# Varying a minibinder against a Rhodobacterales exonuclease domain-containing protein

The target is an exonuclease domain-containing protein from Rhodobacterales.

Target sequence: MTDLVFIDLEASSLSEDSWPIELGICWLDEREKLRTGSKLIKPHPSWPSSAWSDASQKIHRITLAELENADDATDVAKWAFEVLADALLVSDAVDFDQRWLNRLMDTTSSSRSLKLISVQEAARQCFSSDAMSMFFRAYARGHSTHRAADDALRVGQAWRAALRKERRALAKN

Starting binder sequence: EQFLQKVTEEQLEELEAALDALRRRNSGLRYRVYDQSGVIILHVRVDDDPALAREVDDIIRRIMSQ

Predicted starting complex, target first:
Amino acid sequence: MTDLVFIDLEASSLSEDSWPIELGICWLDEREKLRTGSKLIKPHPSWPSSAWSDASQKIHRITLAELENADDATDVAKWAFEVLADALLVSDAVDFDQRWLNRLMDTTSSSRSLKLISVQEAARQCFSSDAMSMFFRAYARGHSTHRAADDALRVGQAWRAALRKERRALAKN
Amino acid sequence: EQFLQKVTEEQLEELEAALDALRRRNSGLRYRVYDQSGVIILHVRVDDDPALAREVDDIIRRIMSQ
Repeated sequence: MTDLVFIDLEASSLSEDSWPIELGICWLDEREKLRTGSKLIKPHPSWPSSAWSDASQKIHRITLAELENADDATDVAKWAFEVLADALLVSDAVDFDQRWLNRLMDTTSSSRSLKLISVQEAARQCFSSDAMSMFFRAYARGHSTHRAADDALRVGQAWRAALRKERRALAKN
Repeated sequence: EQFLQKVTEEQLEELEAALDALRRRNSGLRYRVYDQSGVIILHVRVDDDPALAREVDDIIRRIMSQ
């Protein structure tokens, strides 16, 4: 697995008791090509059905029928830990994504956790002012589709633009 | 607690030396170095130890201010 992974989750609603329905990831390969992956998440029996929102469904457009055919939440959690445990995980909505990711990981029988860093904090620590401006301009050009892989890709595209700006600045010196 | 910092090769050498010394006395400190096309990023993780996290922050601030 790559060292830096952009992550996004879609969920049943925005309520406190909401649960994840889709996990999406994006990473840069060694040739700086953006790669993506995603998994729909079959609702775990312990997750409250009352946390499903029609308003949220109108946005992400994922049906409960599609989720019933998806991989079990525990299997998705095991897969996520296997491929992401050693990666630096970055999200543009850490408060929500961390909560949903924790809920997903809690479906396993072990003490597994995946910690996220906000993309704004990561950019502030890694990029000059000019590269940070490039990040936000590139991010603003993208549009959320409210599907996890595409939304992770939007963050990855903005990060790659900033990275290229920073690299060009280093080469001039 | 997590720390993320872009560094030069020279800063990294100093940071690794200081962090290795600190890690020998503190099992809850880990760090990794990522090279993204010549942009070197240091990631430090400190497990539930505010005093250790302050020491790490102080080390990073000192070396990055040079």

Every structure and binding outcome here is a prediction from modeled complexes of target and binder, and none is measured.

## Round 1: Ser37Leu

Binder Ser37, in a loop, hydrogen-bonds to target Glu32 and Arg167. Following Ser37Leu, the complex is predicted to be far more stable, and this variant becomes the parent sequence, the basis for further changes.

Leucine gives up those hydrogen bonds and rests against target Leu28, Glu32 and Leu163, while binder Arg32 gains a salt bridge to target Asp86. Covering the target's nonpolar leucines probably repays the lost polar bonds.

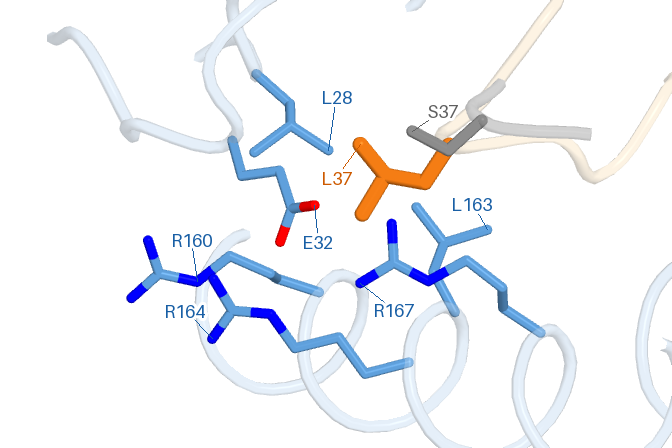
Ser37Leu near target Leu28, Glu32, Leu163 and Arg167, with the old side chain gray, the new one orange and target residues blue. Only one of the repeated predictions is pictured each time, with dashes for its possible hydrogen bonds; only those that persist from model to model count as bonds in the text.

## Round 2: Tyr34Lys

Tyr34, on the binder's second strand, lies against target Asp3 and Leu88. The Tyr34Lys variant's predicted binding underperforms that of the parent sequence.

Lysine keeps both neighbors and hydrogen-bonds to the Asp3 backbone, though binder Gln2 loses contact with target Ile117. A charge may be costly so close to nonpolar Leu88, even with an aspartate nearby.

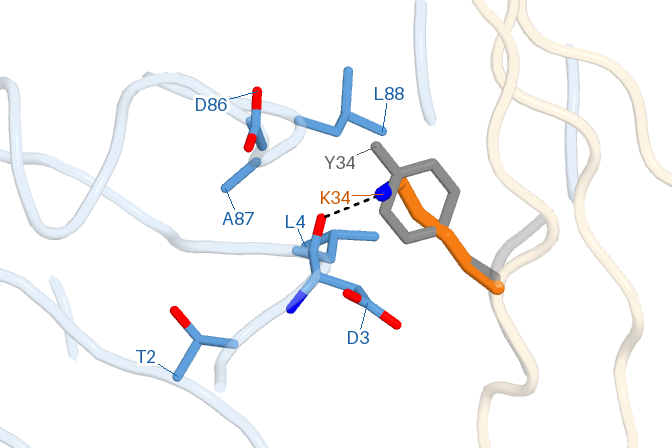
Tyr34Lys with target Asp3, Asp86 and Leu88.

## Round 3: Tyr34Ile

Binder Tyr34, still beside target Asp3 and Leu88, now becomes isoleucine. With this change, predicted affinity rises, and Tyr34Ile is carried forward.

Isoleucine touches the same residues. Elsewhere, binder Leu4 meets target Leu88 and binder Lys6 forms a backbone hydrogen bond with target Gln125, although the salt bridge from binder Arg32 to target Asp86 is lost. A compact, beta-branched residue suits a strand and may help the sheet settle against the target.

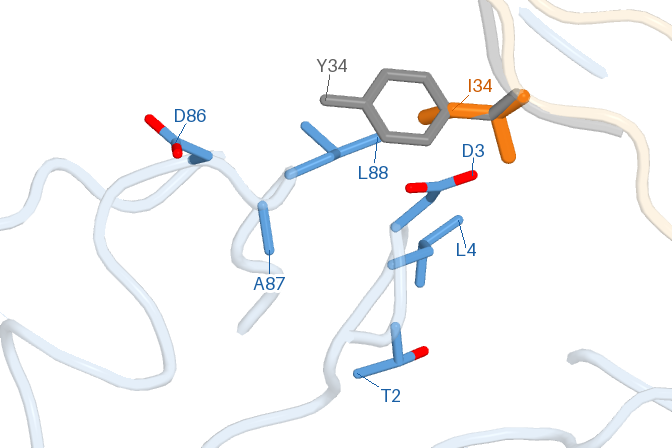
Tyr34Ile with target Asp3, Leu4 and Leu88.

## Round 4: Gln36Tyr

Gln36, on the binder's second strand, touches target Leu4 and Leu163 and hydrogen-bonds to Trp159. Following Gln36Tyr, the modeled complex is far less stable.

Tyrosine reaches target Leu28 and its backbone bonds to target Arg167, but the Trp159 bond disappears. Binder Ile34 and Leu37 also part from target Leu88 and Leu163, respectively. The ring probably both removes a useful polar partner and displaces its neighbors.

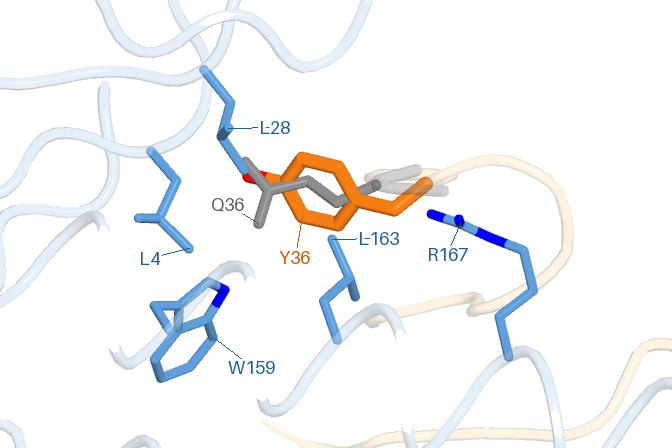
Gln36Tyr with target Leu4, Leu28, Trp159 and Leu163.

## Round 5: Leu4Met

The binder's own Leu4, on its first strand, contacts target Leu88, Ala122, Gln125 and Cys126. The Leu4Met variant's computed binding parallels that of the parent sequence, which is retained.

Methionine trades target Gln125 for Ile117, and binder Lys6 loses its backbone bond. The flexible chain seems to redistribute contacts without net benefit.

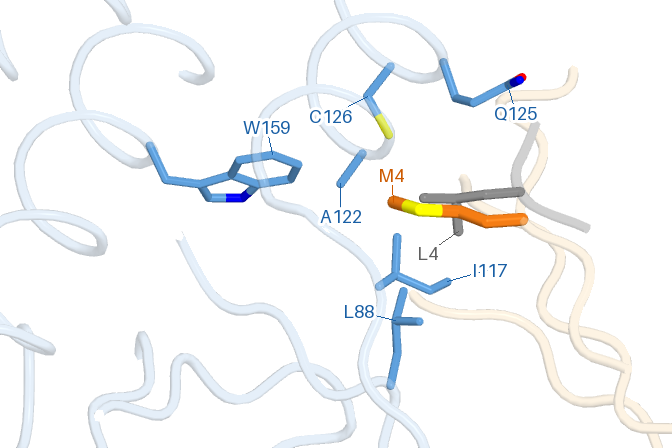
Leu4Met with target Leu88, Ile117, Ala122 and Cys126.

## Round 6: Gln36Ile

Binder Gln36, the hydrogen-bond partner of target Trp159, is changed to isoleucine, and predicted affinity falls sharply.

The variant cannot be placed reliably on the target, so there are no new contacts to interpret. Isoleucine's side chain cannot hydrogen-bond, which fits the idea that the link to Trp159 matters.

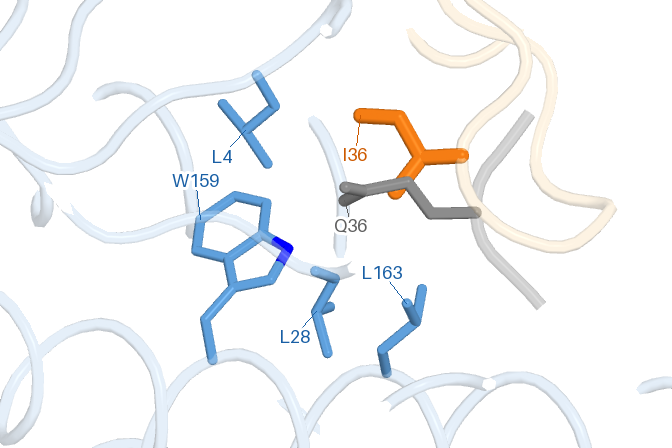
Gln36Ile with target Leu4, Trp159 and Leu163.

## Round 7: Glu10Arg

Glu10, in the binder's first helix, makes no lasting contact with the target. Following Glu10Arg, the complex is predicted to be about equally stable, and the change is left behind.

Arginine finds no steady partner either, so the charge reversal is probably too remote to matter.

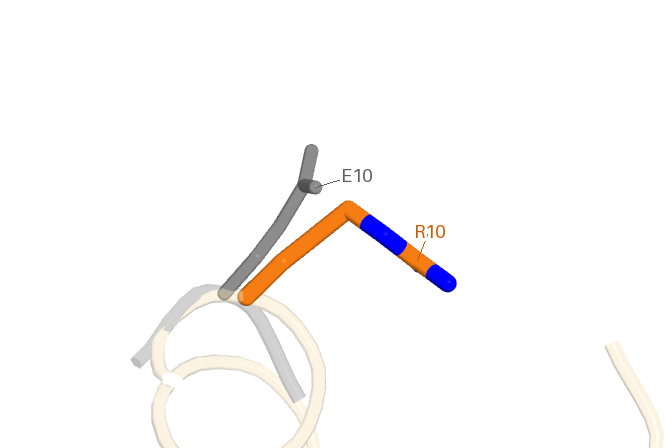
Glu10Arg, with no target residue close enough to draw.

## Round 8: His43Met

His43, on the binder's third strand, leans on target Leu88. In predicted binding, the His43Met variant underperforms the parent sequence.

Methionine still touches Leu88, but the backbone bond between binder Lys6 and target Gln125 is lost. Leu4Met loses that bond without penalty, so the contacts do not fully explain this result.

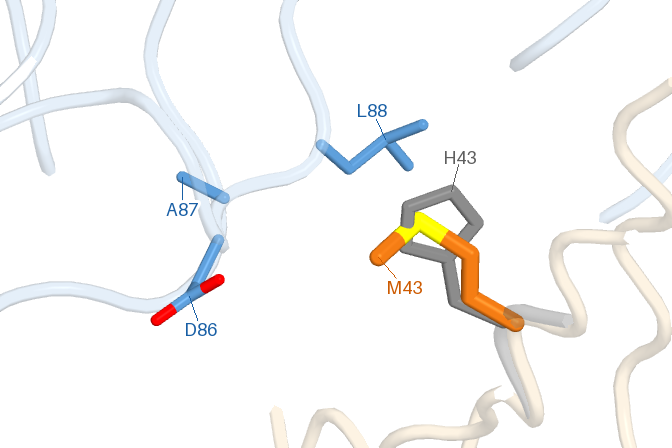
His43Met with target Asp86, Ala87 and Leu88.

## Round 9: Arg45His

Arg45, on the binder's third strand, forms a salt bridge with target Asp86 and hydrogen-bonds to the backbone of target Ala85. When the binder is modified through Arg45His, its expected affinity falls.

Histidine holds no steady contact, and binder Arg32 loses its salt bridge to target Asp3. Shorter and mostly uncharged, histidine is probably a poor match for these acidic loops.

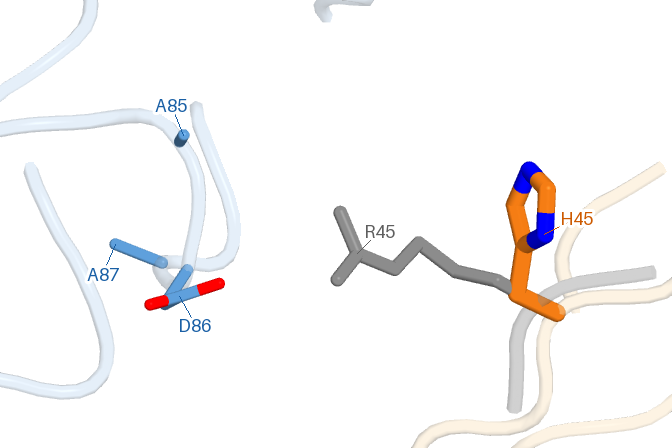
Arg45His with target Ala85, Asp86 and Ala87.

## Round 10: Leu4Val

Binder Leu4 spans target Leu88, Ala122, Gln125 and Cys126. Following Leu4Val, the modeled complex is more stable, and the change joins the parent sequence.

Valine touches only target Leu88, while binder Gln2 gains a hydrogen bond to the backbone of target Lys115. Valine favors strands more than leucine or methionine does, so it may position the first strand better despite covering less of the target itself.

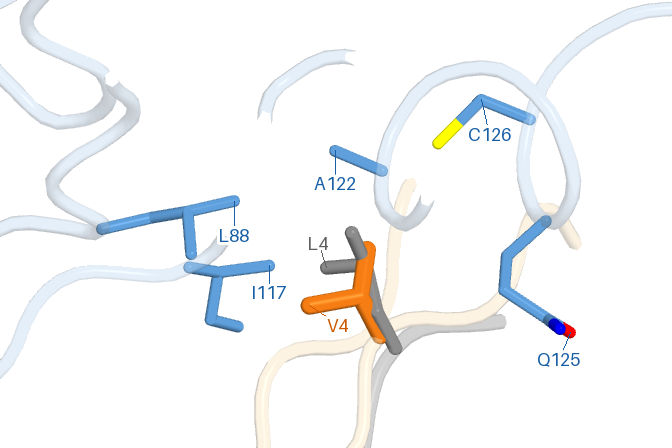
Leu4Val with target Leu88, Ala122, Gln125 and Cys126.

## Round 11: Leu37Met

Binder Leu37 sits against target Leu28, Glu32, Leu163 and Arg167. The Leu37Met variant roughly matches the parent sequence in predicted binding, so leucine stays.

Methionine exchanges target Arg167 for Arg164 and keeps the rest. Either nonpolar chain appears able to cover this patch.

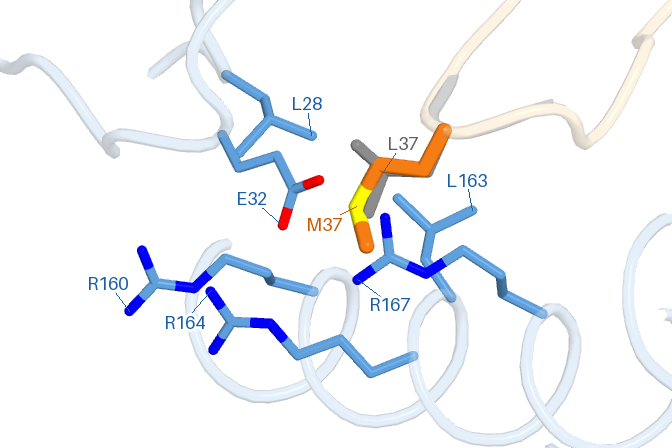
Leu37Met with target Leu28, Glu32, Leu163 and Arg164.

## Round 12: Gln36Tyr

Binder Gln36 still contacts target Leu4, Trp159 and Leu163 in the parent sequence that now carries Val4. Gln36Tyr is made in this background, and computed affinity falls.

Tyrosine again reaches target Leu28 and forfeits the Trp159 bond, while binder Leu37 comes away from target Leu28, Glu32 and Leu163. The ring may compete with Leu37 for the same surface.

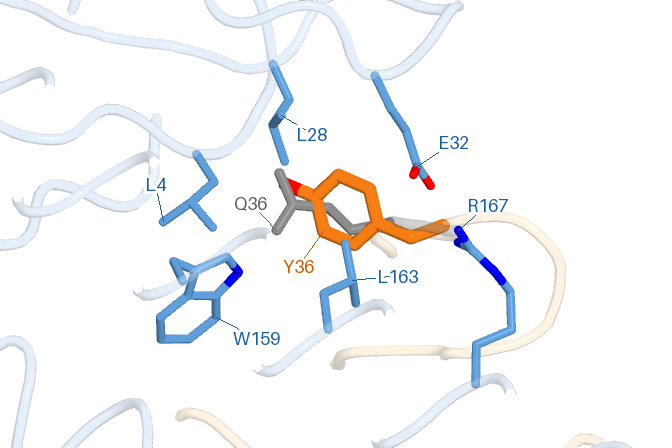
Gln36Tyr with target Leu28, Glu32, Trp159 and Leu163.

## Round 13: Lys6Ser

Lys6, on the binder's first strand, pairs its backbone with target Gln125, touches Cys126 and forms a salt bridge with Glu166. Following Lys6Ser, the predicted complex is about as stable as before, and lysine is kept.

Serine preserves the backbone pairing and adds hydrogen bonds to the backbone of target Gln125 and Cys126. These may offset the lost salt bridge.

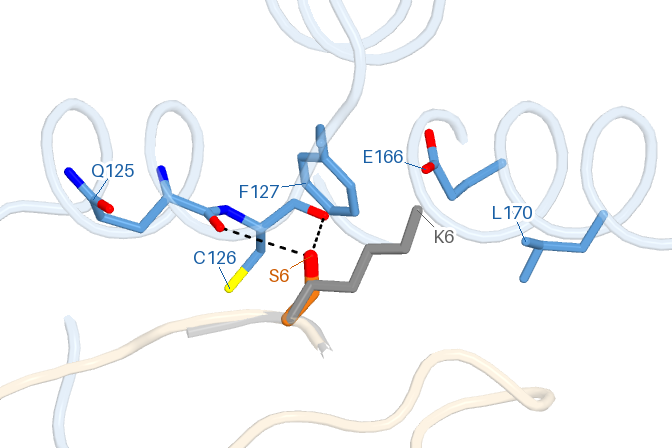
Lys6Ser with target Gln125, Cys126 and Glu166.

## Round 14: Gln2Tyr

Gln2, early in the binder's first strand, bonds to the backbone of target Lys115 and touches Ile117. The Gln2Tyr variant's modeled binding falls short of the parent sequence's.

Tyrosine lies against Lys115 but keeps neither original interaction, and binder Arg45 loses its salt bridge to target Asp86. A slim amide likely fits this target loop better than a ring does.

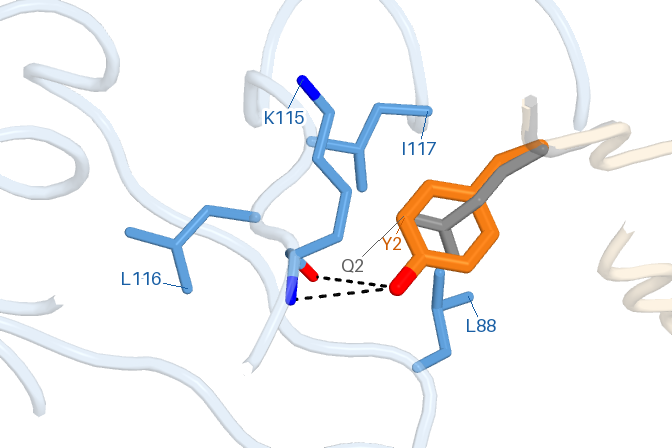
Gln2Tyr with target Lys115, Leu116 and Ile117.

## Round 15: Ser27Pro

Ser27 lies in a binder loop with no persistent target contact. With Ser27Pro, predicted affinity holds steady, and the parent sequence stands.

Proline also stays clear of the target, while target Ile117 switches from binder Gln2 to Val4. Stiffening this loop seems to matter little.

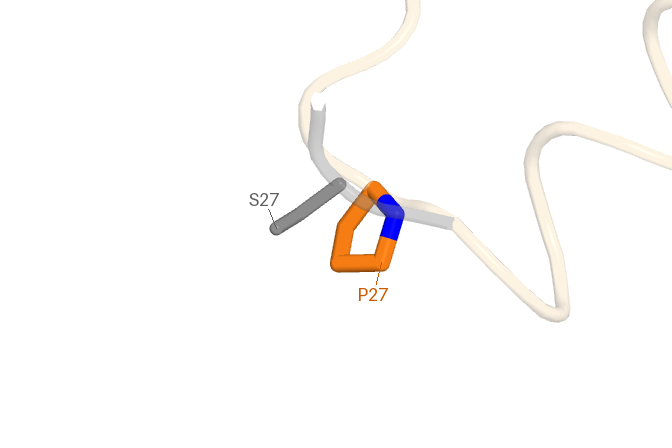
Ser27Pro, with no target residue near enough to show.

## Round 16: Gln2Lys

Binder Gln2 engages target Lys115 and Ile117. Following Gln2Lys, the complex is expected to be less stable.

Lysine keeps the bond to the Lys115 backbone and rests on that residue, leaving Ile117 to binder Val4. Like tyrosine, it shifts toward Lys115, perhaps a poorer placement, and here the neighboring positive charges may add a cost.

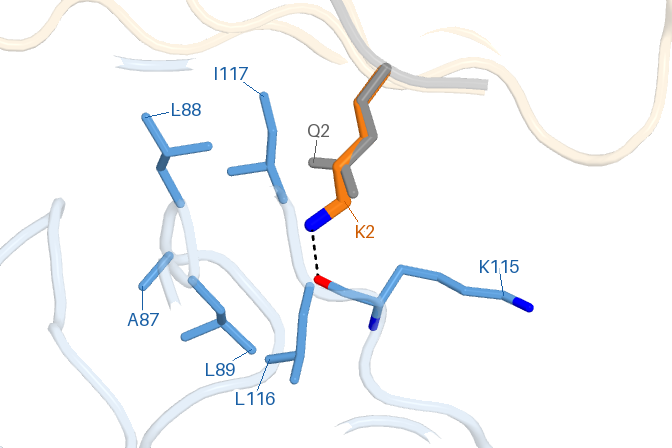
Gln2Lys with target Leu88, Lys115 and Ile117.

## Round 17: Ile41Arg

Ile41, on the binder's third strand, covers target Cys126. The Ile41Arg variant's predicted binding underperforms the parent sequence's by a wide margin.

Arginine still touches Cys126 and little else shifts, so contacts alone do not explain the drop. A plausible cause is the burial of a large, charged group in nonpolar surroundings.

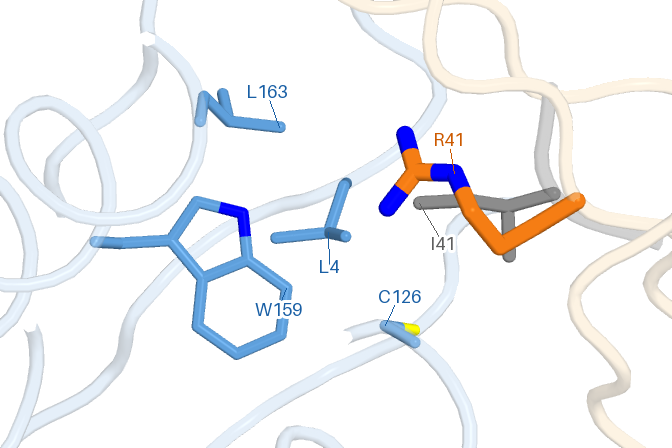
Ile41Arg with target Leu4, Cys126, Trp159 and Leu163.

## Round 18: Leu37Phe

Binder Leu37, among target Leu28, Glu32, Leu163 and Arg167, is changed to phenylalanine. Computed affinity stays about level, and the change is not adopted.

The ring keeps target Leu28 and Glu32 and reaches Glu30, but leaves Leu163 and Arg167. The gains and losses probably cancel.

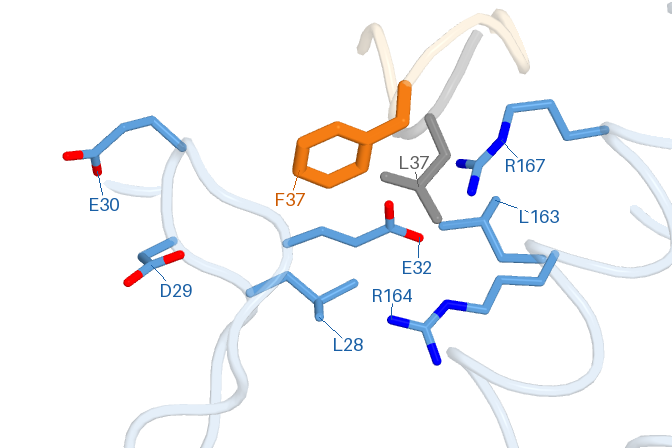
Leu37Phe with target Leu28, Glu30, Glu32 and Leu163.

## Round 19: Ile34Leu

Binder Ile34 rests on target Asp3 and Leu88. Following Ile34Leu, the modeled complex is similarly stable, so isoleucine remains.

Leucine additionally touches target Leu4, and binder Lys6 reaches target Leu170, while binder Leu37 loses target Arg167. The tie suggests that moderate size and nonpolar character matter more here than beta-branching.

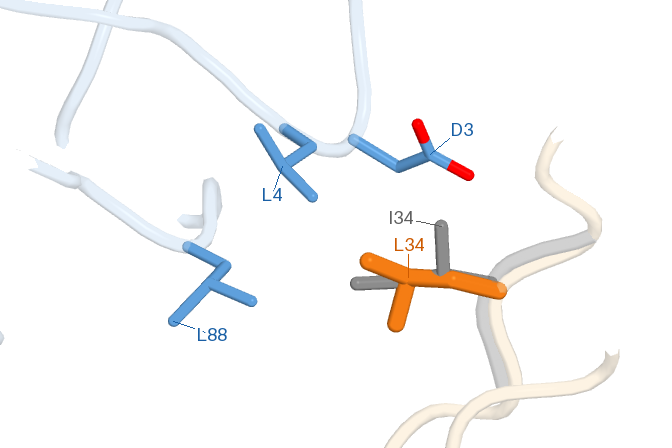
Ile34Leu with target Asp3, Leu4 and Leu88.

## The resulting design: Leu4Val/Tyr34Ile/Ser37Leu

The best design of the series carries Leu4Val/Tyr34Ile/Ser37Leu. Its interface is modeled with confidence, and it is predicted to bind far better than the starting binder.

Final binder sequence: EQFVQKVTEEQLEELEAALDALRRRNSGLRYRVIDQLGVIILHVRVDDDPALAREVDDIIRRIMSQ

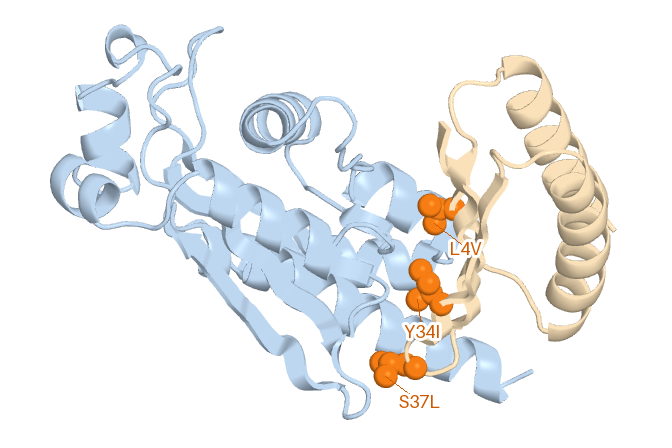
The whole final complex, with the target pale blue, the binder pale orange and the Leu4Val/Tyr34Ile/Ser37Leu side chains as orange spheres.

## What this target wants from a binder

The predictions favor a binder sheet and loop that lay modest nonpolar side chains over target Leu28, Leu88, Cys126 and Leu163. The largest gain comes at binder position 37, where leucine, methionine and phenylalanine serve about equally. Position 34 prefers isoleucine or leucine to tyrosine, position 4 prefers valine to leucine or methionine, and position 41 strongly prefers isoleucine to arginine.

They also favor keeping specific polar residues on the binder: Gln36 for target Trp159, Gln2 for the target's Lys115 loop, His43 against target Leu88, and Arg45 for target Ala85 and Asp86. Binder Arg32 pairs with target Asp3, and binder Val39 touches target Leu163 and Glu166, though neither is varied here. Binder position 6 accepts lysine or serine with its backbone pairing intact, and the changes at positions 10 and 27, off the interface, make little difference.

The changes to avoid, by these predictions, are a positive charge at binder position 2, 34 or 41, tyrosine in place of Gln2 or Gln36, and any trade of the Gln36 hydrogen bond for nonpolar bulk.